The target is a bacterial antitoxin, or possibly one domain of it, and the binder is a 92-residue minibinder.

Target sequence: MDSYKKIIKIDSSKRFGKPCIRDTRISVYDVLAWLAKDMSKEKIIEDFPELTEEDIKACLSFAADREHNIRVA

Starting binder: NNLNPADMGPEELREYEQDRFEAYVRDRIEIASLLVGILKNARKSGDPDYPLVRAIVAAYAAKFKSIADHVKDPALKRALLEIIAAQEKELQ

Modelled complex:
Amino acid sequence: MDSYKKIIKIDSSKRFGKPCIRDTRISVYDVLAWLAKDMSKEKIIEDFPELTEEDIKACLSFAADREHNIRVA
Amino acid sequence: NNLNPADMGPEELREYEQDRFEAYVRDRIEIASLLVGILKNARKSGDPDYPLVRAIVAAYAAKFKSIADHVKDPALKRALLEIIAAQEKELQ
């Protein structure tokens, strides 16, 4: 599941360091929120043509890897 | 919260690390809430990604259960228990 690392980038100068898709300003959280509002992948790409199905899948893969980062203090 | 842990005594360092842990928990609750919504939608639409989303939600639920007793902020603990319940309802 490391393929998302070529697509999802964290740049501290953008969006307060939120994970974004490639060089866009679209964050993983934006995509997850759209999917949670029942937008289809086709509609998302229609609205944001710079995105691909691979990009949307990468957002899910990033989310999957994120749960591993929670550490008890 | 101090931003420079090198200057902290042991008690201050423990509080700093607890604050960091709870900040991570808040971020993951936000993601988990979105994923529960996504899971519901994928089930209704027959999305081929449904099994993937289901597996992700299940992993989050298991992780949240494993850390729940370490959350000290009462509001955060309630939010965590609520998201676990929502996850389990969708995983039934």

The site spans a helical stretch of the target from Tyr29 to Ala36, the nearby Asp38 and Lys41, a second helical stretch from Lys57 to Glu67, and the loop that follows. The binder meets it with two helices and their connecting loop. All structures and binding effects described here are computed, not measured. Each trial is compared with the parent, the best design up to that point.

## Trial 1: positions 28 and 56

The mutations are Arg28→Lys + Ile56→Lys. The binder's Arg28 hydrogen-bonds to the backbone of target Arg66 and rests against that residue and Ile70, while Ile56 lies on target Leu60 and Ala64. There is reason to expect that the pair makes binding much weaker. Lys28 finds no steady partner, and Lys56 lies against target Ser61 and Ala64. Losing the arginine's contacts or bringing a charge to a nonpolar patch could each be responsible.

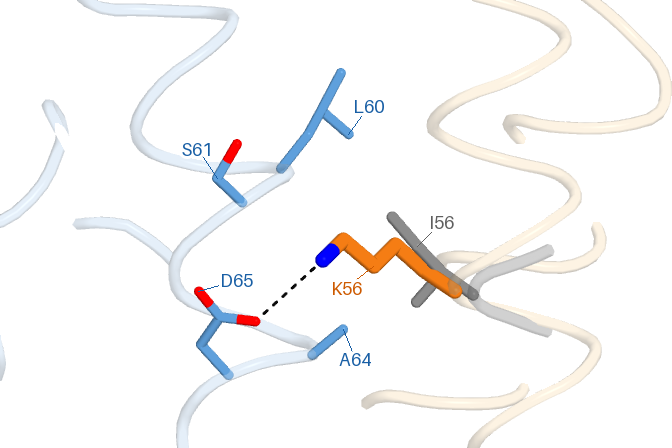
Ile56→Lys near target Leu60, Ser61, Ala64 and Asp65, with the old side chain gray, the new one orange and target residues blue. Each close-up shows one of several predicted models, with close polar atoms joined by dashes; the text counts only contacts that most of the models share.

## Trial 2: position 60

Tyr60→Phe removes the hydroxyl from a binder residue that hydrogen-bonds to the backbone of target Ala63 and touches Ala63 and Glu67. All told, the variant is predicted to bind far more weakly. Phe60 keeps only the packing against Ala63, and binder Phe21 loses contact with target residues 71 to 73. A bulky ring here may be worth its space only when it also makes the hydrogen bond.

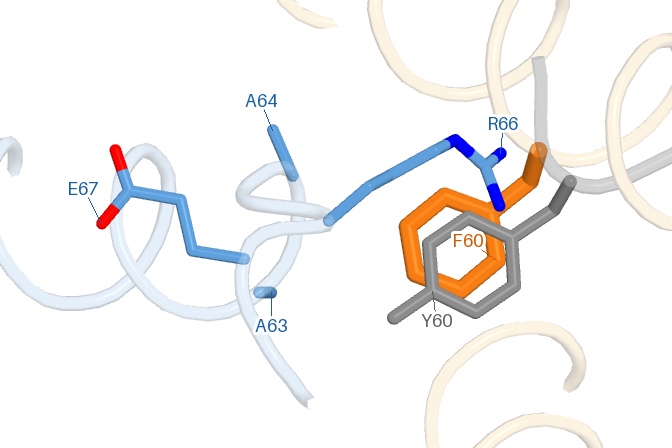
Tyr60→Phe beside target Ala63, Ala64, Arg66 and Glu67.

## Trial 3: positions 44 and 59

In Lys44→Arg + Ala59→Lys, the binder's lysine has no steady target contact and its alanine only grazes target Glu67. The computed effect on binding is about neutral. Arg44 forms a salt bridge with target Asp38, and Lys59 leans on Glu67. Exposed charges may gain little over their interactions with water. The starting design remains the parent.

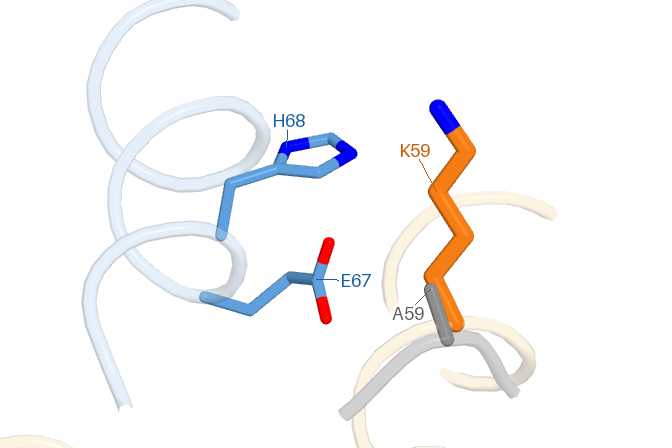
Ala59→Lys beside target Glu67 and His68.

## Trial 4: position 34

Leu34→Val shortens a binder side chain that sits against target Leu32 and Ala33. There is reason to expect much weaker binding. The model no longer places the binder with confidence, so no new contacts can be described. Valine may be too short to fill this nonpolar patch, and branching next to the backbone is also less favorable in a helix.

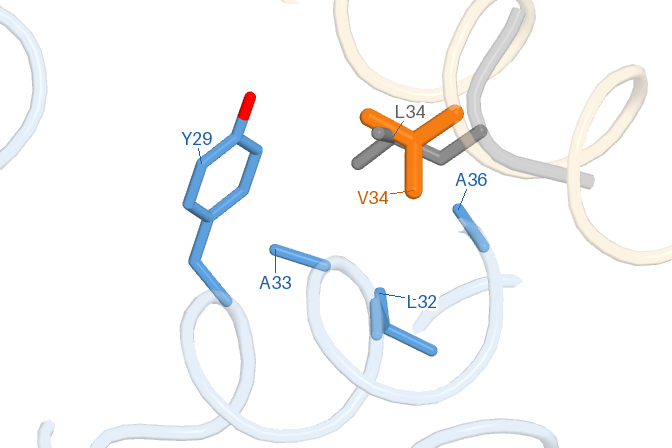
Leu34→Val with target Tyr29, Leu32, Ala33 and Ala36.

## Trial 5: positions 49 and 56

Asp49→Asn + Ile56→Leu alters the binder's salt bridges to target Lys41 and Lys57 and its contact with target Leu60 and Ala64. Overall, this variant is predicted to bind far more weakly. Asn49 only brushes Lys41, Leu56 keeps just Ala64, and binder Asp47 loses its own bridge to Lys41. Removing a negative charge between two lysines is a plausible cause, though the altered shape at 56 may contribute.

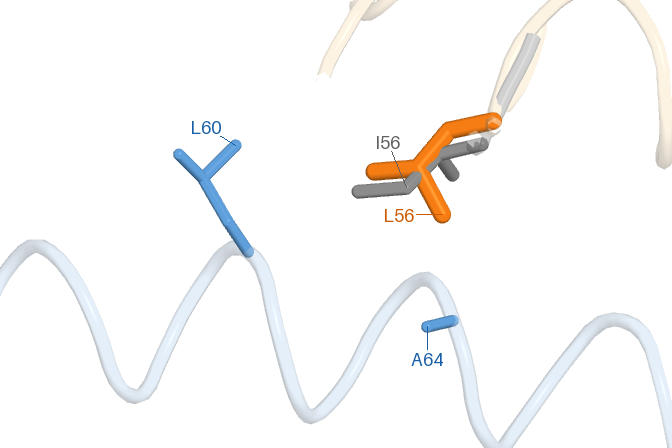
Ile56→Leu against target Leu60 and Ala64.

## Trial 6: positions 42 and 60

The mutations are Ala42→Phe + Tyr60→Ala. Binder Ala42 has no steady target contact, while Tyr60 has its hydrogen bond to the target's Ala63 backbone and touches Ala63 and Glu67. The predicted effect on binding is favorable, and this design becomes the parent.

Phe42 reaches target Leu35, and Ala60 rests against Glu67. Binder Arg28 trades its bond to the Arg66 backbone for a salt bridge with Glu67. Added nonpolar contact and the room left by the tyrosine may let the binder settle differently, but neither mutation can be credited alone. The tyrosine's hydrogen bond is evidently dispensable in this combination.

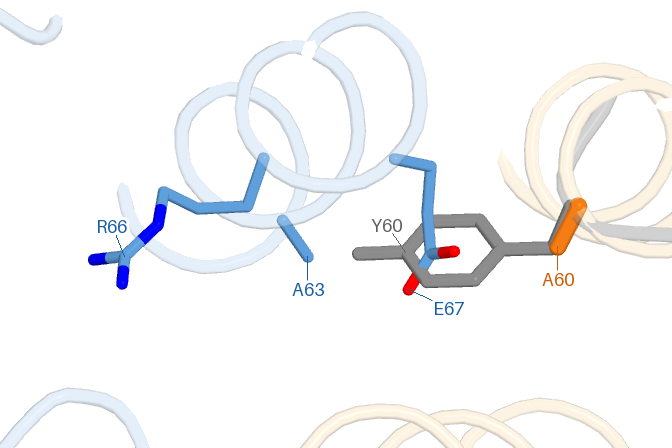
Tyr60→Ala beside target Ala63, Arg66 and Glu67.

## Trial 7: position 47

Asp47→Leu replaces the residue in the binder's loop that forms a salt bridge with target Lys41. There is reason to expect that it makes binding much weaker. The predicted complex is too uncertain to show new contacts. Leucine cannot pair with the lysine's charge, and it may also suit the loop's shape less well than aspartate.

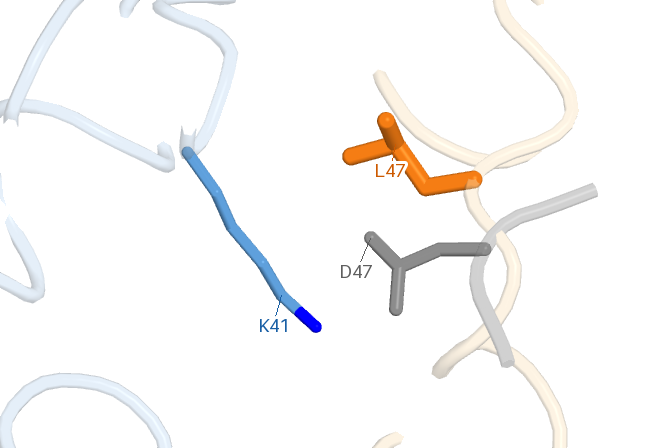
Asp47→Leu next to target Lys41.

## Trial 8: position 64

Phe64→Asn changes a binder residue that touches target Ile70 in the starting design but has no steady target contact in the parent. All told, the variant is predicted to bind more strongly, and it becomes the parent. Asn64 makes no steady contact either, but neighboring Lys63 gains a hydrogen bond to the backbone of target Arg66. The benefit is probably indirect, perhaps because removing the ring lets the binder's second helix adjust.

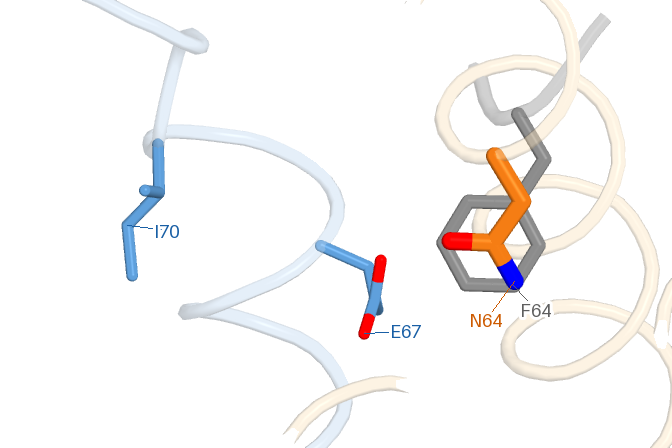
Phe64→Asn near target Glu67 and Ile70.

## Trial 9: position 34

Leu34→Phe enlarges a binder side chain that now contacts target Leu32, Ala33 and Ala36. The modelled effect on binding is favorable, and the mutation joins the parent. Phe34 touches the same residues. The small alanines probably leave room that a broad ring fills better than leucine, which also fits the result with the smaller valine.

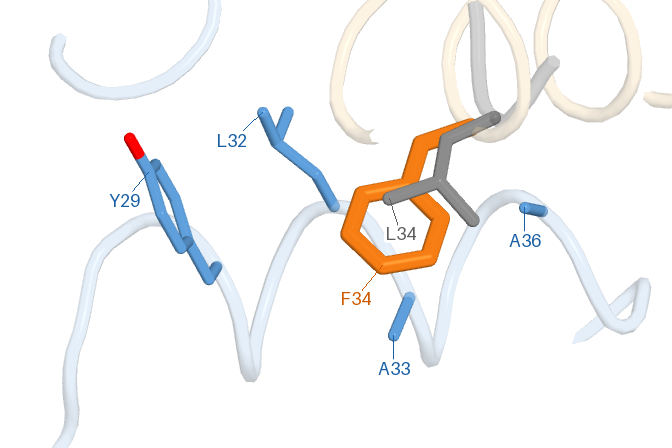
Leu34→Phe with target Tyr29, Leu32, Ala33 and Ala36.

## Trial 10: position 53

Val53→Ile adds one carbon to a binder side chain resting on target Leu60. There is reason to expect that this weakens binding. Ile53 still rests on Leu60, so the contacts do not explain the loss. The space may simply be full already with valine.

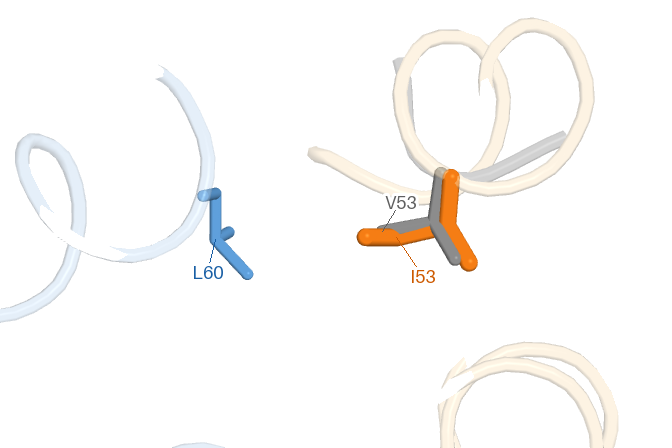
Val53→Ile against target Leu60.

## Trial 11: positions 49 and 60

In Asp49→Glu + Ala60→Gly, the binder's aspartate bridges target Lys41 and Lys57 and lies against Lys57 and Leu60, while its alanine touches target Glu67. Taken together, the mutations give weaker predicted binding. Glu49 keeps the packing but neither salt bridge, and Gly60 hardly reaches Glu67. The longer acid may put its charge in the wrong place, and glycine may loosen the helix.

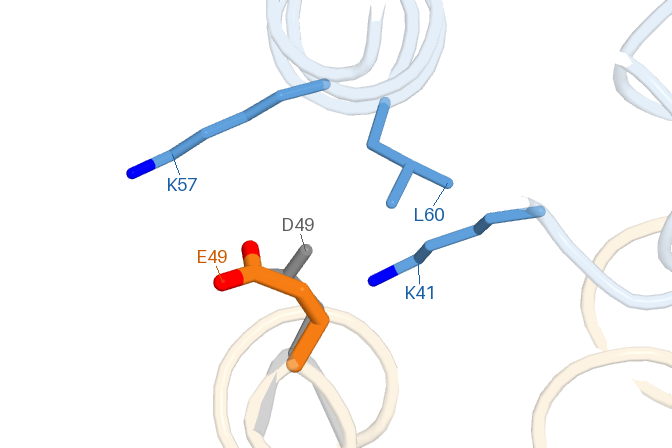
Asp49→Glu among target Lys41, Lys57 and Leu60.

## Trial 12: position 28

Arg28→Tyr replaces the binder's salt-bridge partner for target Glu67. The predicted effect on binding is strongly detrimental. Tyr28 lies against Glu67 and Ile70, and binder Tyr24 gains contacts with target Arg66 and Ile70, but binder Lys63 loses its hydrogen bond. The added aromatic contact apparently cannot make up for the lost polar interactions.

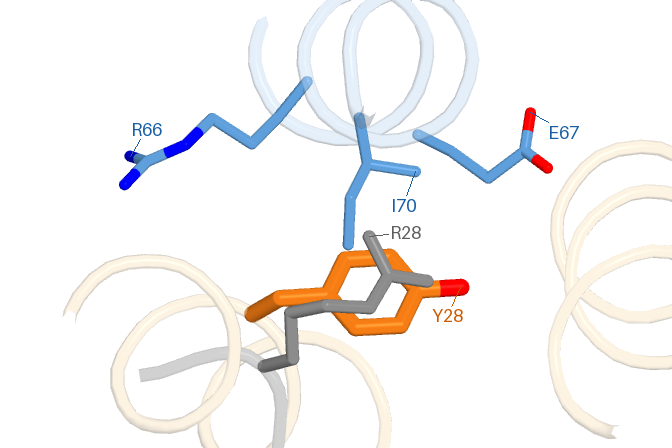
Arg28→Tyr beside target Arg66, Glu67 and Ile70.

## Trial 13: positions 49 and 63

Asp49→Met + Lys63→Leu changes the binder residue bridging target Lys41 and Lys57 and the one hydrogen-bonded to the target's Arg66 backbone. There is reason to expect far weaker binding. Met49 stays against Lys57 and Leu60 without the salt bridges, and Leu63 merely skims Glu67. Neither nonpolar side chain can supply the lost bonds, and either loss could explain the result.

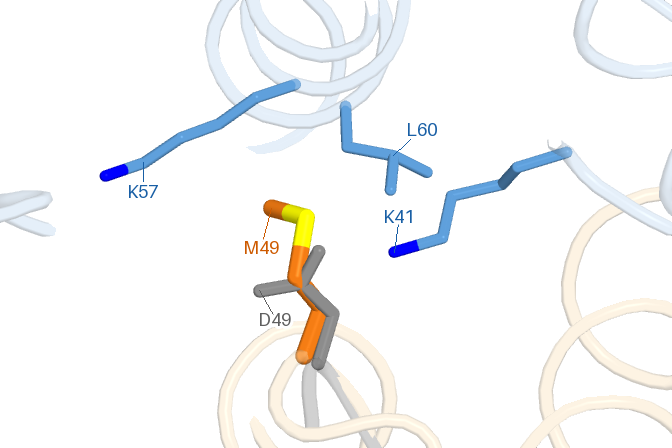
Asp49→Met among target Lys41, Lys57 and Leu60.

## Trial 14: positions 34 and 63

The mutations are Phe34→Ile + Lys63→Tyr. Binder Phe34 covers target Leu32, Ala33 and Ala36, and Lys63 bonds to the Arg66 backbone. On balance, the variant is predicted to bind more weakly. Ile34 reaches only Leu32, and Tyr63 lies on target Ile70 and Arg71. Binder Asp27 also loses its bonds to target Tyr29 and Arg66. Poorer coverage at 34 would fit the earlier trials there, but the change at 63 may share the blame.

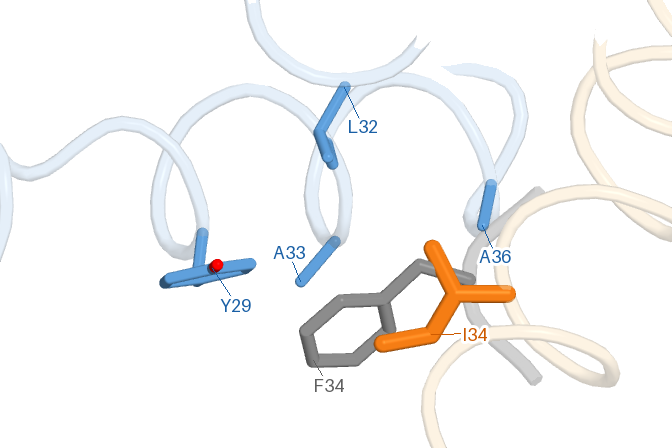
Phe34→Ile with target Tyr29, Leu32, Ala33 and Ala36.

## Trial 15: position 56

Ile56→Met changes a binder residue that now sits against target Ala63, Ala64 and Ile70. The computed effect on binding is detrimental. Met56 keeps those neighbors, but binder Asp27 and Lys63 lose their hydrogen bonds, and Val53 leaves target Leu60. Isoleucine's compact, branched shape may hold the helix in a position that other side chains do not.

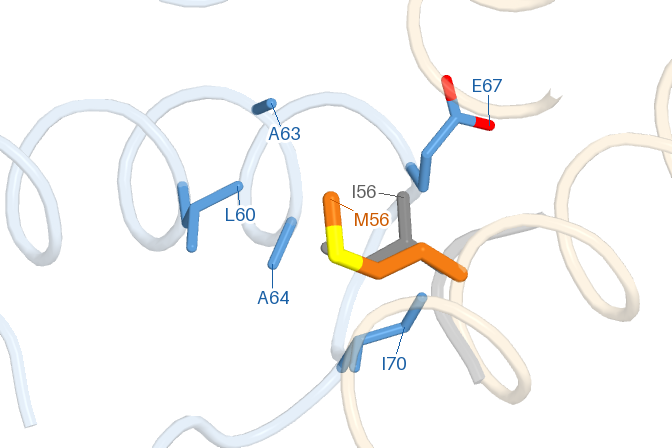
Ile56→Met among target Leu60, Ala63, Ala64, Glu67 and Ile70.

## Trial 16: positions 27 and 28

Asp27→Glu + Arg28→Leu changes adjacent binder residues. Asp27 touches and hydrogen-bonds to target Tyr29 and forms a salt bridge with Arg66, while Arg28 pairs with Glu67. There is reason to expect that the mutations weaken binding greatly. Glu27 retains both polar bonds, whereas Leu28 scarcely meets Glu67. The missing arginine is the likelier cause, although this pair does not isolate it.

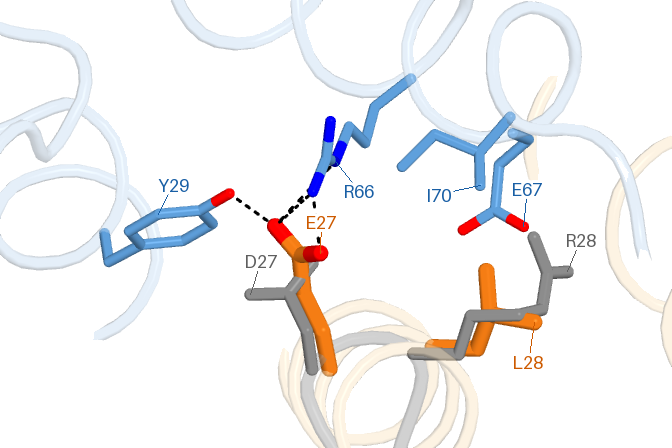
Asp27→Glu + Arg28→Leu near target Tyr29, Arg66, Glu67 and Ile70.

## Trial 17: position 28

Arg28→Asn puts a short, neutral, polar residue where the binder pairs with target Glu67. All told, the variant is predicted to bind more weakly. Asn28 hydrogen-bonds to target Arg66, but the Glu67 salt bridge is gone, as are binder Asp27's bonds to Tyr29 and Arg66. The new hydrogen bond may explain why the loss is milder than with tyrosine.

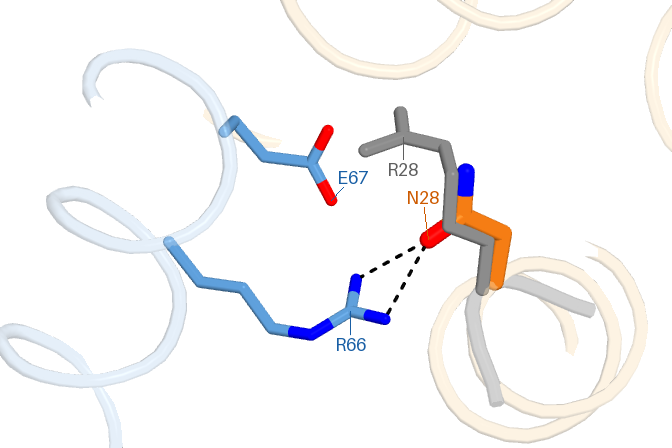
Arg28→Asn beside target Arg66 and Glu67.

## Trial 18: positions 30 and 35

In Glu30→Asn + Leu35→Met, binder Glu30 makes only glancing contact with target Tyr29, as does binder Leu35 with target Ala63. The predicted effect on binding is roughly neutral, and the parent stays. Asn30 has no steady contact, while Met35 settles against Ala63. Both positions seem marginal, though opposing effects could be cancelling.

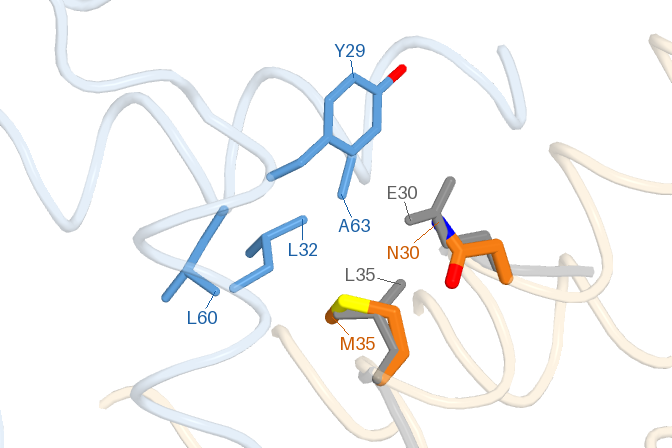
Glu30→Asn + Leu35→Met near target Tyr29, Leu32, Leu60 and Ala63.

The best design overall is the one from trial 9, carrying Leu34→Phe + Ala42→Phe + Tyr60→Ala + Phe64→Asn. It is predicted to bind far more strongly than the starting design, and its interface is modelled with confidence.

Final binder: NNLNPADMGPEELREYEQDRFEAYVRDRIEIASFLVGILKNFRKSGDPDYPLVRAIVAAAAAKNKSIADHVKDPALKRALLEIIAAQEKELQ

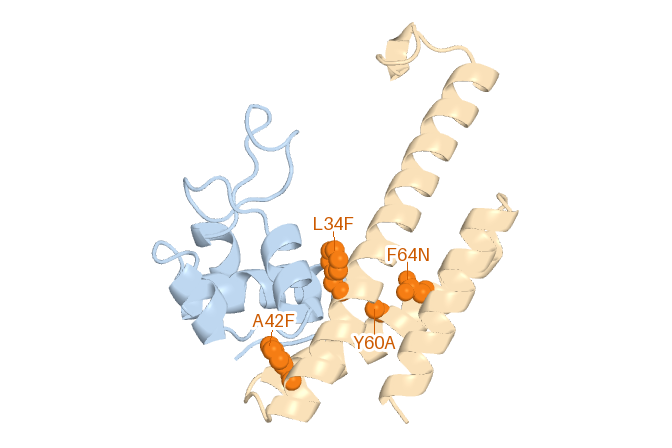
The whole final complex, with the target pale blue, the binder pale orange and side chains that differ from the start as orange spheres.

For this target, the predictions favor closely fitted nonpolar side chains flanked by specific charge pairs. Binder Phe34, Ile38 and Phe42 cover the patch formed by target Leu32, Ala33, Leu35 and Ala36, with the clearest evidence for a large ring at 34. On the second helix, they favor Val53 against target Leu60 and Ile56 against Ala63, Ala64 and Ile70, where even similar replacements fare worse. Asparagine is preferred to phenylalanine at 64, and alanine at 60 does well in combination with Phe42.

On one flank, the predictions favor binder Asp47 and Asp49 facing target Lys41 and Lys57. On the other, they favor Arg28 reaching target Glu67, with Asp27 bonded to Tyr29 and Arg66, and Lys63 to the Arg66 backbone. Positions 27, 49 and 63 change only in paired mutations, so their individual importance is less certain. Binder positions 30, 35, 44 and 59 appear more tolerant. The changes to avoid, by these predictions, are shrinking residue 34, lengthening 53 or 56, replacing Arg28, and trading the aspartates that face the target's lysines for neutral side chains.